The target was the copper chaperone PCu(A)C from Alteromonadaceae.

Target sequence: MKKIWLVMLLSSFGVNAHVLFNNTQIRALPPGVPNTAAYFEVTNDTDTAITFVSGEADFAKRVEIHTHEQSGDMMQMRKLDSITVNAHETLVFQPGGLHVMLLGLTGSVKPGEHRQVTLISATGNRYSFTAVAVKPGETMSMHSHQH

Starting minibinder: MEKDVYLLKKDGTLYLIRFEGNEVYVAEFGKKYVLIKKITPDEFFLIVENENSKIFDDDSKQITEEEFFDRLKELLSQ

A model of the two together, with the target as the first chain:
């Protein structure tokens, strides 16, 4: 009985273990603006911590993980070499906090477009998500969850 | 990165934004003032994402260079 129950638990849990990206956005800015950012919630639904170290997008020259950091009276952006999502943890990437910078855009990202971004772990695993492009100041479901 | 961005706000405020490598020039033209700042691309992005900053919100419309200068002439003539 215990072995059968454990096998059923393992088959359900082990088969469905994964990394989930929710409320994915990318900032839509006018043509000529060279950089933008992606925002999302990432849930590590595995028993092992996952450390992201880099990213890729076919519409940007570079993809970097950034955070905001206060220096005196000013907020500054700082590149992180890595970010770890512990087992069963959710991290929030949002304006004013953690975010993925998309640097050197090869073309504009227009409102309503869908763009794929890939994060790369320290073990070389690739995690892709699709984000919808949203103008600054628009109210979206992601923004309503913050307040 | 060769083109300027020209914006018109609902209240008549005008913006000229010029991207030149590691420098961004943001010129704001109001009813009785001009404010020009030289900032970095990172600083510009922080301004854009600040929820109290309204440069690229729904009240902003991207306009042509010709329309920008026509409206600037009108604004300065008051």
């Amino acid at each position: 009985m215990k072995k059968i129950w454990l096998v059923m638990l393992l088959s359900s849990f082990g088969v469905n273990a994964h990394v989930l990206f929710n409320n994915t956005q990318i900032r839509a800015l006018p043509p000529g603006v060279p950089n933008t950012a992606a925002y999302f919630e990432v849930t590590n639904d595995t028993d092992t911590a996952i450390t992201f170290v880099s990213g890729e997008a076919d519409f940007a020259k570079r993809v970097e993980i950034h955070t905001h950091e206060q220096s005196g009276d000013m907020m500054q952006m700082r590149k992180l070499d890595s970010i770890t999502v512990n087992a069963h943890e959710t991290l929030v990437f949002q304006p004013g906090g953690l975010h993925v910078m998309l640097l050197g855009l090869t073309g504009s990202v227009k409102p309503g477009e869908h763009r794929q971004v890939t994060l790369i772990s320290a073990t070389g695993n690739r995690y892709s998500f699709t984000a919808v492009a949203v103008k600054p100041g628009e109210t979206m479901s992601m923004h309503s969850h913050q307040h | 990165m060769e083109k300027d961005v020209y914006l018109l706000k609902k209240d008549g405020t005008l913006y000229l934004i010029r991207f030149e490598g590691n420098e961004v020039y943001v010129a704001e033209f109001g009813k009785k003032y001009v404010l020009i700042k030289k900032i970095t691309p990172d600083e510009f992005f922080l301004i854009v994402e600040n929820e109290n900053s309204k440069i690229f919100d729904d009240d902003s419309k991207q306009i042509t260079e010709e329309e920008f200068f026509d409206r600037l002439k009108e604004l300065l003539s008051q």

All structures and effects on binding described here came from computational prediction, and none was measured.

## Mutant 1: position 57

D to V at position 57 was predicted to destabilize the complex. This binder loop residue had made no lasting contact with the target, yet the mutant could not be placed reliably. The contacts did not explain why.

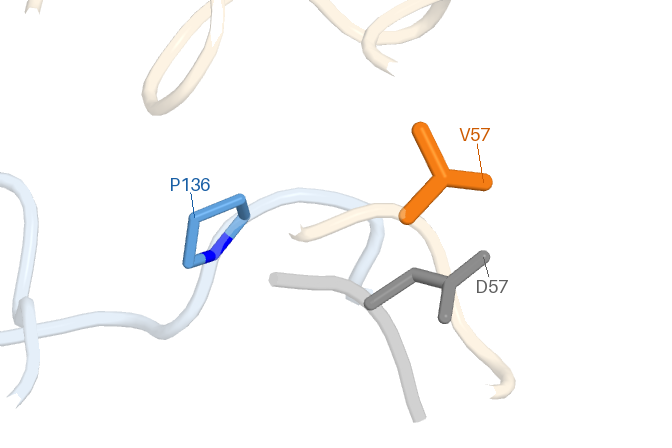
D to V at position 57, overlaid on the template's pose near target P136, with the old side chain gray, the new one orange and target residues blue. Throughout, dashed lines are the polar contacts of just the one model drawn; only those that persist from model to model count as bonds in the text.

## Mutant 2: position 46

L to K at position 46 underperformed in silico. The leucine, on the binder's first helix, had rested against target H68, Q76 and M77, whereas lysine left the binding mode uncertain. A charged tip may have been poorly suited to the methionine and histidine surface there.

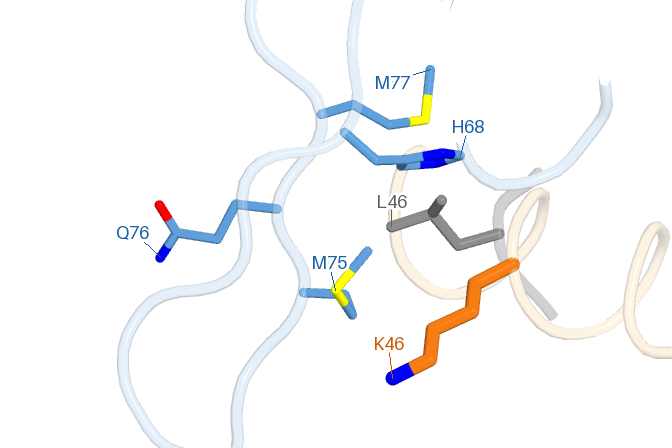
L to K at position 46, with target H68, M75, Q76 and M77.

## Mutant 3: positions 46 and 56

Swapping L to S at position 46 and F to D at position 56 was predicted to destabilize the complex. No dependable pose emerged. Besides removing the leucine, the mutant replaced a loop phenylalanine that had lain against target P30 and P136. Both swaps traded nonpolar packing for small polar groups, so either could have been responsible.

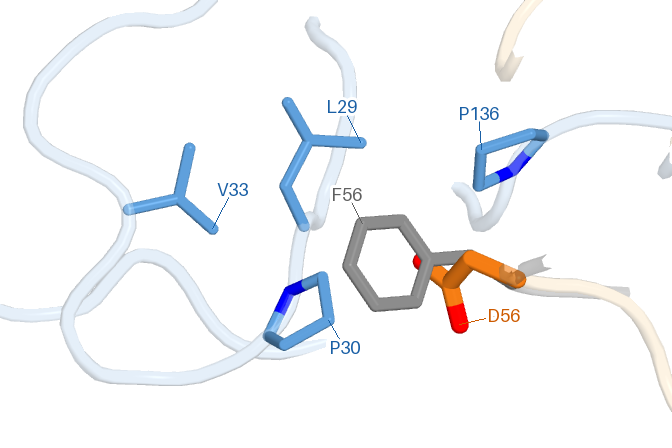
F to D at position 56, with target L29, P30, V33 and P136.

## Mutant 4: positions 1 and 49

The mutant with M to F at position 1 and E to D at position 49 underperformed in silico. Binder M1 had only grazed target G32, but E49, on the first helix, had formed a salt bridge with target R27 and a hydrogen bond to Y39. The new pose was uncertain. Aspartate kept the charge but perhaps lacked the reach, although that swap was not tested alone.

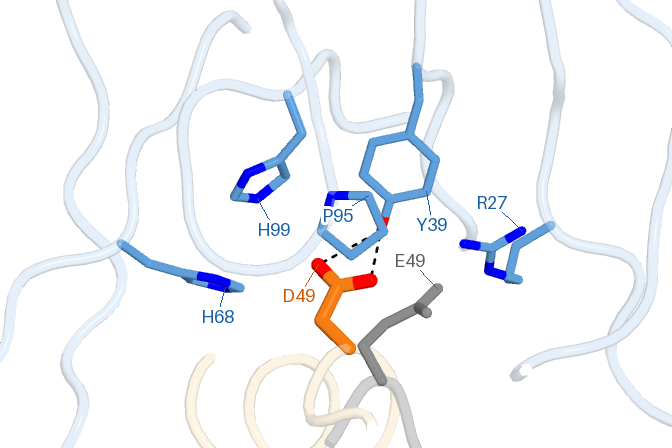
E to D at position 49, with target R27, Y39 and P95.

## Mutant 5: positions 48 and 49

Together, V to I at position 48 and E to I at position 49 were predicted to destabilize the complex. Binder V48 had touched target P136, and the mutant had no reliable placement. Isoleucine could not replace the glutamate's polar bonds to target R27 and Y39, though crowding at position 48 was also possible.

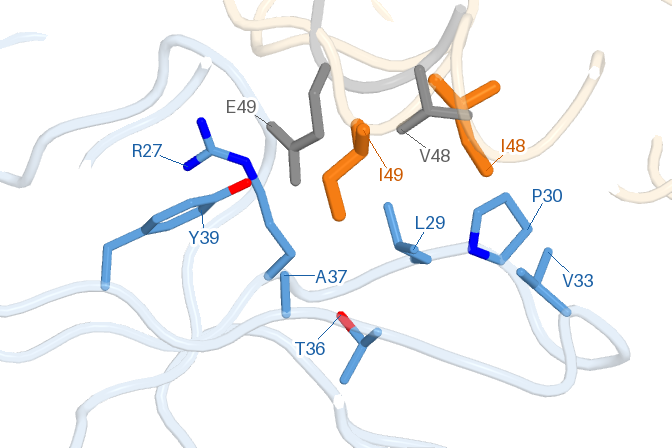
V to I at position 48 and E to I at position 49, with target R27, L29 and Y39.

## Mutant 6: positions 45 and 49

F to M at position 45, combined with E to P at position 49, underperformed in silico. Binder F45 had sat against a largely nonpolar patch of target L29, T36, A37, M77 and M101. The mutant's position could not be resolved. Proline removed the salt bridge and may have distorted the helix, obscuring any effect of the methionine.

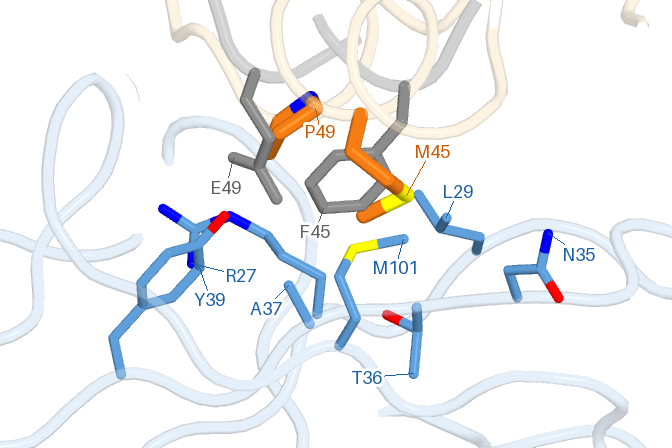
F to M at position 45 and E to P at position 49, with target R27, L29, Y39 and M101.

## Mutant 7: positions 30, 49 and 76

G to N at position 30, E to K at position 49 and L to A at position 76 were jointly predicted to destabilize the complex. The pose again became unreliable. Binder G30 and L76 had not engaged the target steadily, making charge reversal opposite target R27 the likeliest cause, though effects on the binder's fold could not be excluded.

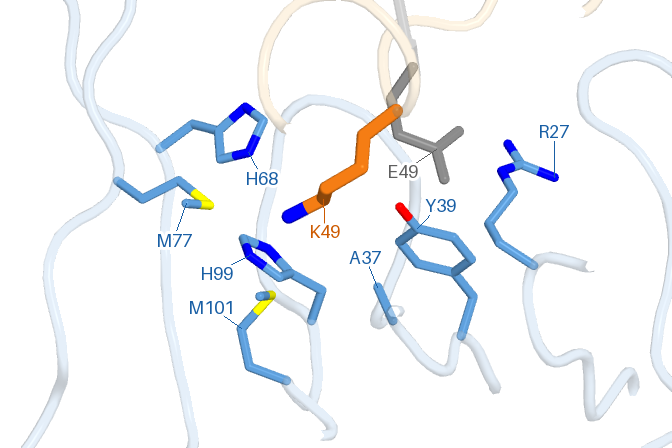
E to K at position 49, with target R27, Y39 and H68.

## Mutant 8: positions 41 and 62

P to V at position 41 with Q to V at position 62 outperformed the starting design in silico and became the template. Both old residues had only brushed the target. Now V41, on the first helix, packed against target N35, and V62, on the fifth strand, against P30. Binder V5 also reached target V33, while D42 gained packing and a backbone hydrogen bond with target H68. The valines probably tightened the fit, but their contributions could not be separated.

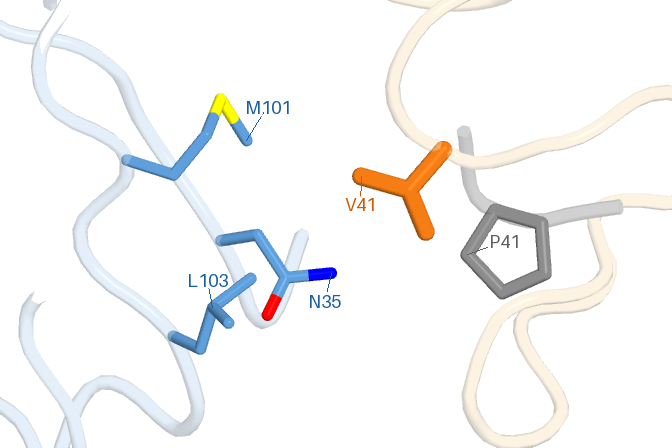
P to V at position 41, with target N35, M101 and L103.

## Mutant 9: position 45

F to M at position 45, this time alone, was predicted to stabilize the complex and was carried forward. Methionine kept the contacts with target L29, T36 and M101, gave up N35 and A37, and added R27. Binder V41 also reached target M101. A flexible nonpolar chain may have fitted this patch better than a rigid ring. This pointed to the proline as mutant 6's problem, although the template had since changed.

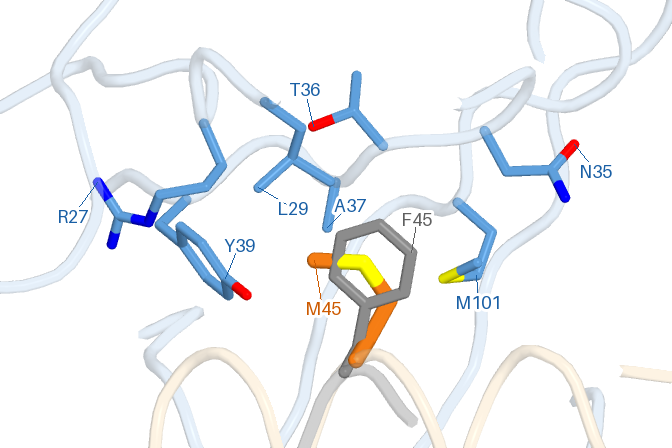
F to M at position 45, with target R27, L29, T36 and M101.

## Mutant 10: positions 49 and 56

With E to W at position 49 and F to W at position 56, the binder underperformed severely in silico. In the template, E49 had paired with target R27 and Y39, and F56 had covered target L29, P30 and V33. No credible pose remained, plausibly because of the lost charge, the added bulk or both.

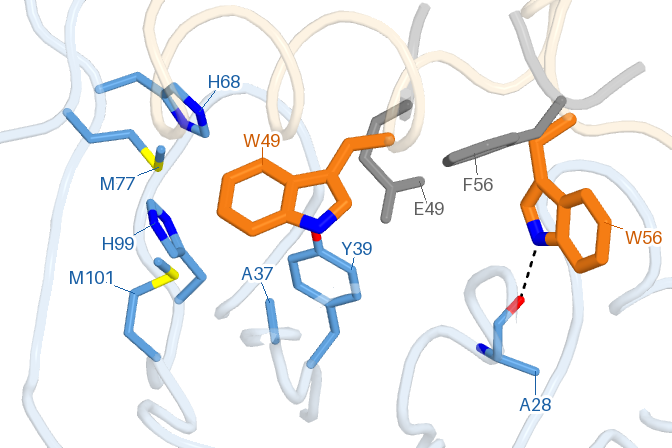
E to W at position 49 and F to W at position 56, with target A37, Y39, H68 and M77.

## Mutant 11: positions 2 and 56

E to I at position 2 plus F to A at position 56 outperformed the template in silico and replaced it. Position 2 made no stable contact before or after. A56 touched target P136 instead of L29, P30 and V33. Binder F44, M45 and V48 gained contacts with target V33, A37 and L29, respectively, while E49 lost target Y39. Removing the ring may have let the helix settle differently, though alanine's effect was not isolated.

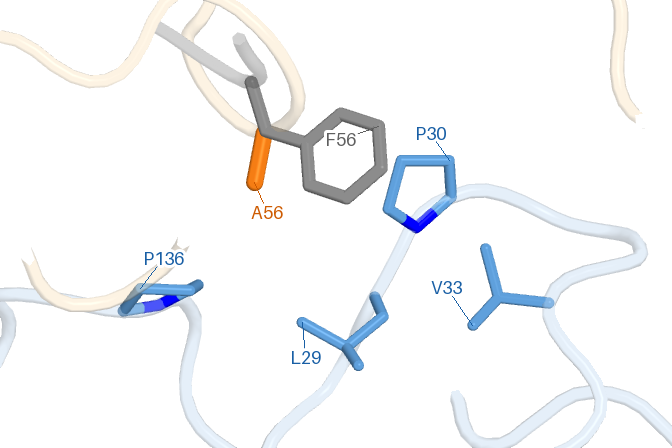
F to A at position 56, with target L29, P30, V33 and P136.

## Mutant 12: positions 7 and 45

L to Q at position 7 and M to R at position 45 were predicted to destabilize the complex strongly. Binder L7, on the first strand, had leaned on target P30, and M45 had occupied the patch around target L29 and M101. The mutant could not be positioned with confidence. Both swaps put polar groups into nonpolar contacts, and arginine may also have been repelled by target R27.

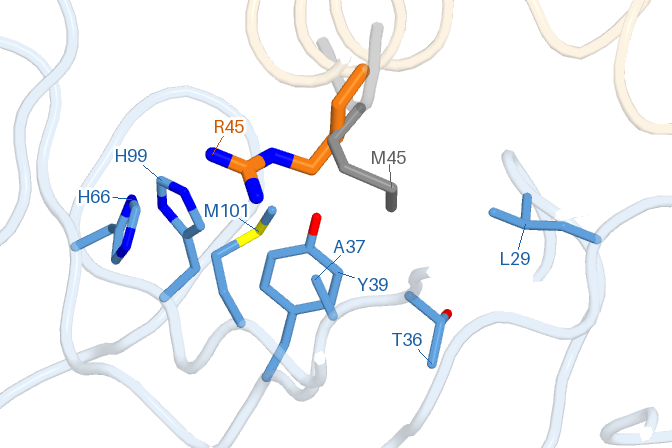
M to R at position 45, overlaid on the template's pose, with target L29, T36, A37 and M101.

## Mutant 13: positions 5 and 48

The pairing of V to I at position 5 and V to L at position 48 underperformed in silico. On the binder's first strand, I5 kept target G32 but lost V33, as F44 also lost V33. L48 met the same target residues as valine, L29 and P136. The extra bulk brought no new partners and may have pushed the target's loop away.

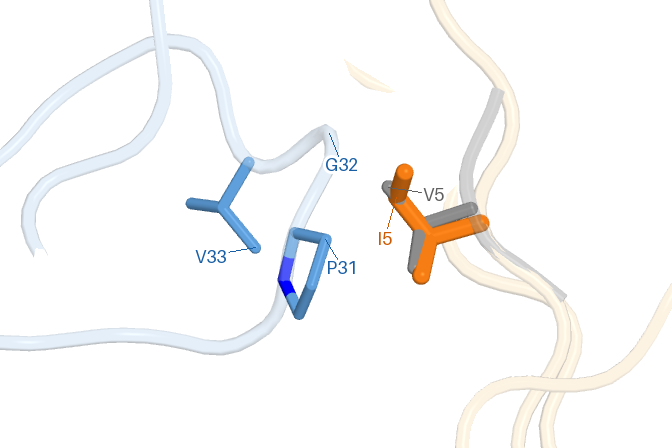
V to I at position 5, with target P31, G32 and V33.

## Mutant 14: positions 42, 61 and 64

A large destabilization was predicted for D to H at position 42, K to E at position 61 and T to S at position 64. Only position 42 had steady target contacts. Its aspartate had hydrogen-bonded to target H66 and H99, whereas histidine kept only the H66 bond, along with packing on H66 and M77. Binder V41 lost target M101, and M45 lost R27 and A37, although E49 regained Y39. A compact carboxylate probably suited the target's histidines better, but the other swaps may have contributed.

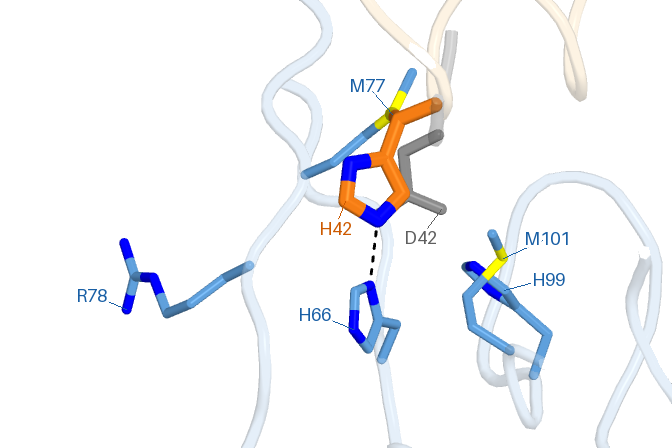
D to H at position 42, with target H66, M77 and H99.

## Mutant 15: positions 41, 44 and 49

V to I at position 41, F to T at position 44 and E to G at position 49 underperformed by a wide margin in silico. These helix residues had contacted target N35 and M101, V33, and R27 and P95, respectively. The pose was left undetermined. Glycine removed the salt bridge and, like threonine, tends to weaken helices, but no single cause could be assigned.

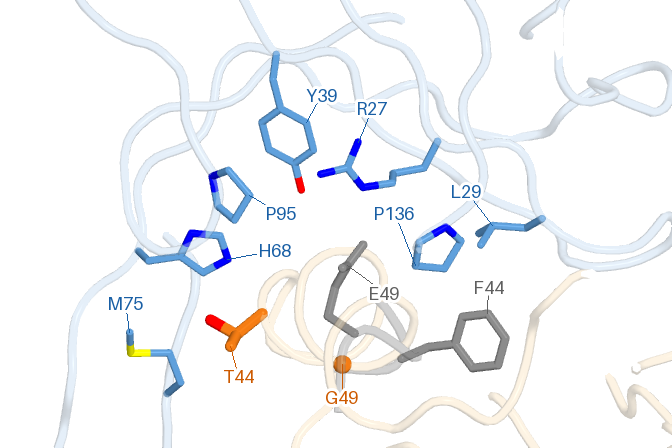
F to T at position 44 and E to G at position 49, with target R27, L29 and P95.

## Mutant 16: position 53

S to N at position 53 was predicted to leave the complex's stability essentially unchanged, so the template stayed. Neither residue in this binder loop held a contact with the target. Binder E49 picked up packing against target Y39, without evident benefit.

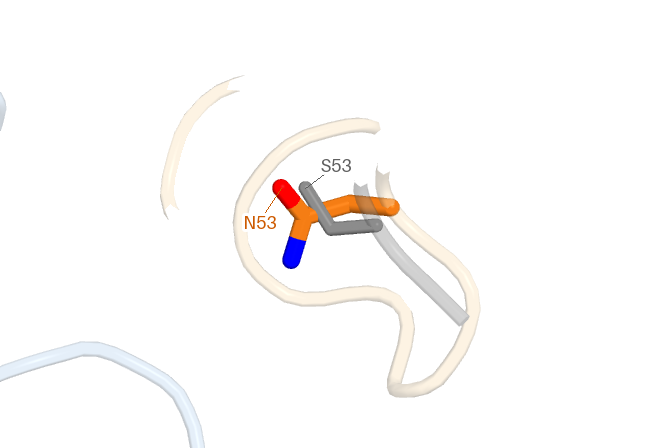
S to N at position 53, with no target residue close enough to draw.

## Mutant 17: positions 23, 36 and 39

E to D at position 23, I to P at position 36 and I to V at position 39 together outperformed the template in silico, and all were kept. None of these binder positions engaged the target steadily before or after, and F44 lost its contact with target V33. The contacts offered no explanation, though proline might have stiffened its loop.

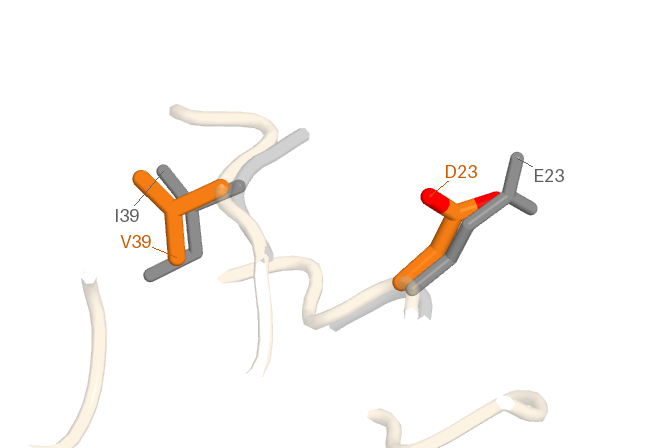
E to D at position 23 and I to V at position 39, with no target residue close enough to draw.

## Mutant 18: positions 3, 5 and 56

The combination of K to Y at position 3, V to I at position 5 and A to M at position 56 was predicted to destabilize the complex markedly. Binder K3 had skimmed target G32, whereas Y3 packed against P34, and I5 kept target G32 and V33. M56 held target P30 but exchanged P136 for L29 and V33, resembling the earlier phenylalanine. Meanwhile binder L7, M45 and L46 lost target P30, A37 and M77, respectively. The larger side chains may have gained local contacts at the expense of the overall fit.

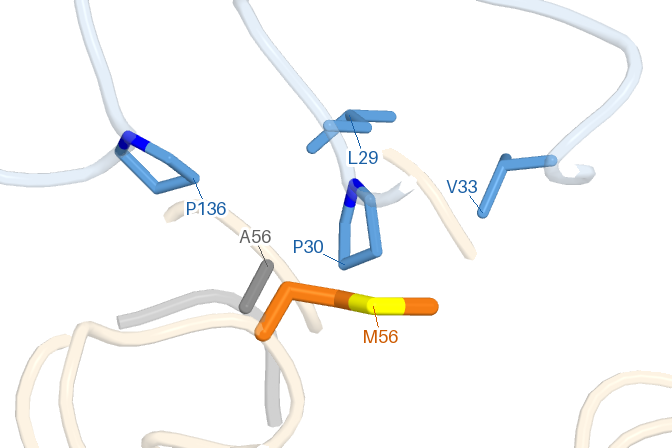
A to M at position 56, with target L29, P30, V33 and P136.

## Mutant 19: positions 43, 49 and 58

E to P at position 43, E to D at position 49 and D to Q at position 58 underperformed badly in silico. Binder E43 had lain against target M77, E49 had formed its salt bridge with R27, and D58 had formed another with K135 while sitting near the like-charged E138. No trustworthy pose was found. A proline within the helix, a shortened acid and a lost charge could each have contributed.

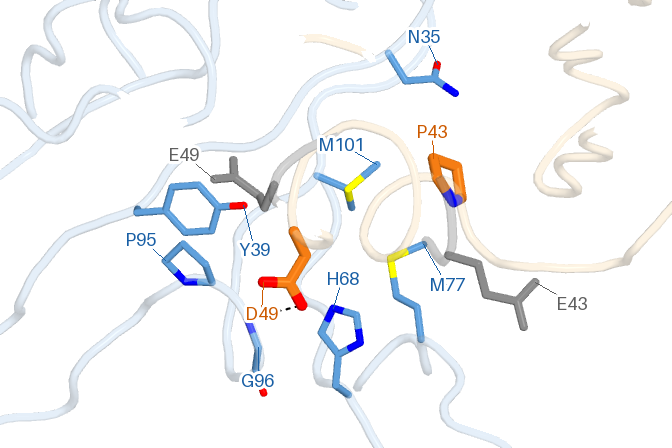
E to P at position 43 and E to D at position 49, with target Y39, H68, M77 and P95.

## The final template

Mutant 17 was the best design, carrying the swaps from mutants 8, 9 and 11 along with its own. It far outperformed the starting design in silico, with a confidently predicted interface.

Final sequence: MIKDVYLLKKDGTLYLIRFEGNDVYVAEFGKKYVLPKKVTVDEFMLIVENENSKIADDDSKVITEEEFFDRLKELLSQ

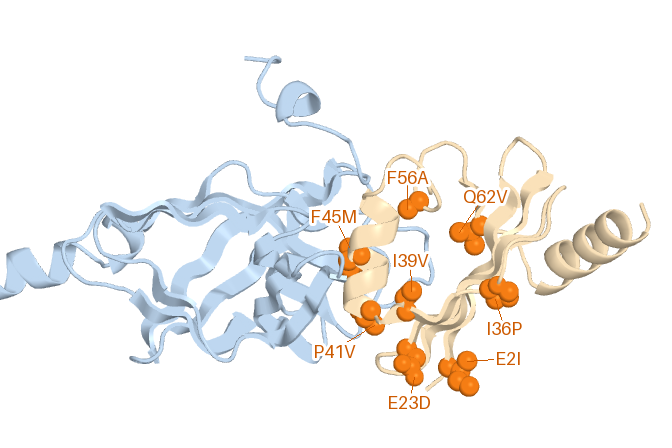
The final complex, with the target pale blue, the binder pale orange and the side chains that differ from the start as orange spheres.

## What the predictions favored

The binder's first helix carried most of the modelled interface. The predictions favored methionine at position 45, against target R27, L29, T36, A37 and M101, and leucine at position 46, against target H68, M75 and M77, with valines at positions 41 and 48. Acids flanked this nonpolar core: binder D42 hydrogen-bonded to target H66, H68 and H99, and E49 paired with target R27. Every mutant that replaced either acid underperformed, though always alongside other swaps.

Along the target's P30 to P34 loop, the favored design presented nonpolar V5, L7, F19 and V62. A small alanine at binder position 56 met target P30 and P136, and nearby D58 paired with target K135.

The predictions argued against charged or polar replacements in the nonpolar contacts, proline at helix positions 43 or 49, and shortening, neutralizing or reversing E49. Mutants that enlarged the template's residue at positions 5, 48 or 56 also underperformed, suggesting that this target favored a close fit over added bulk.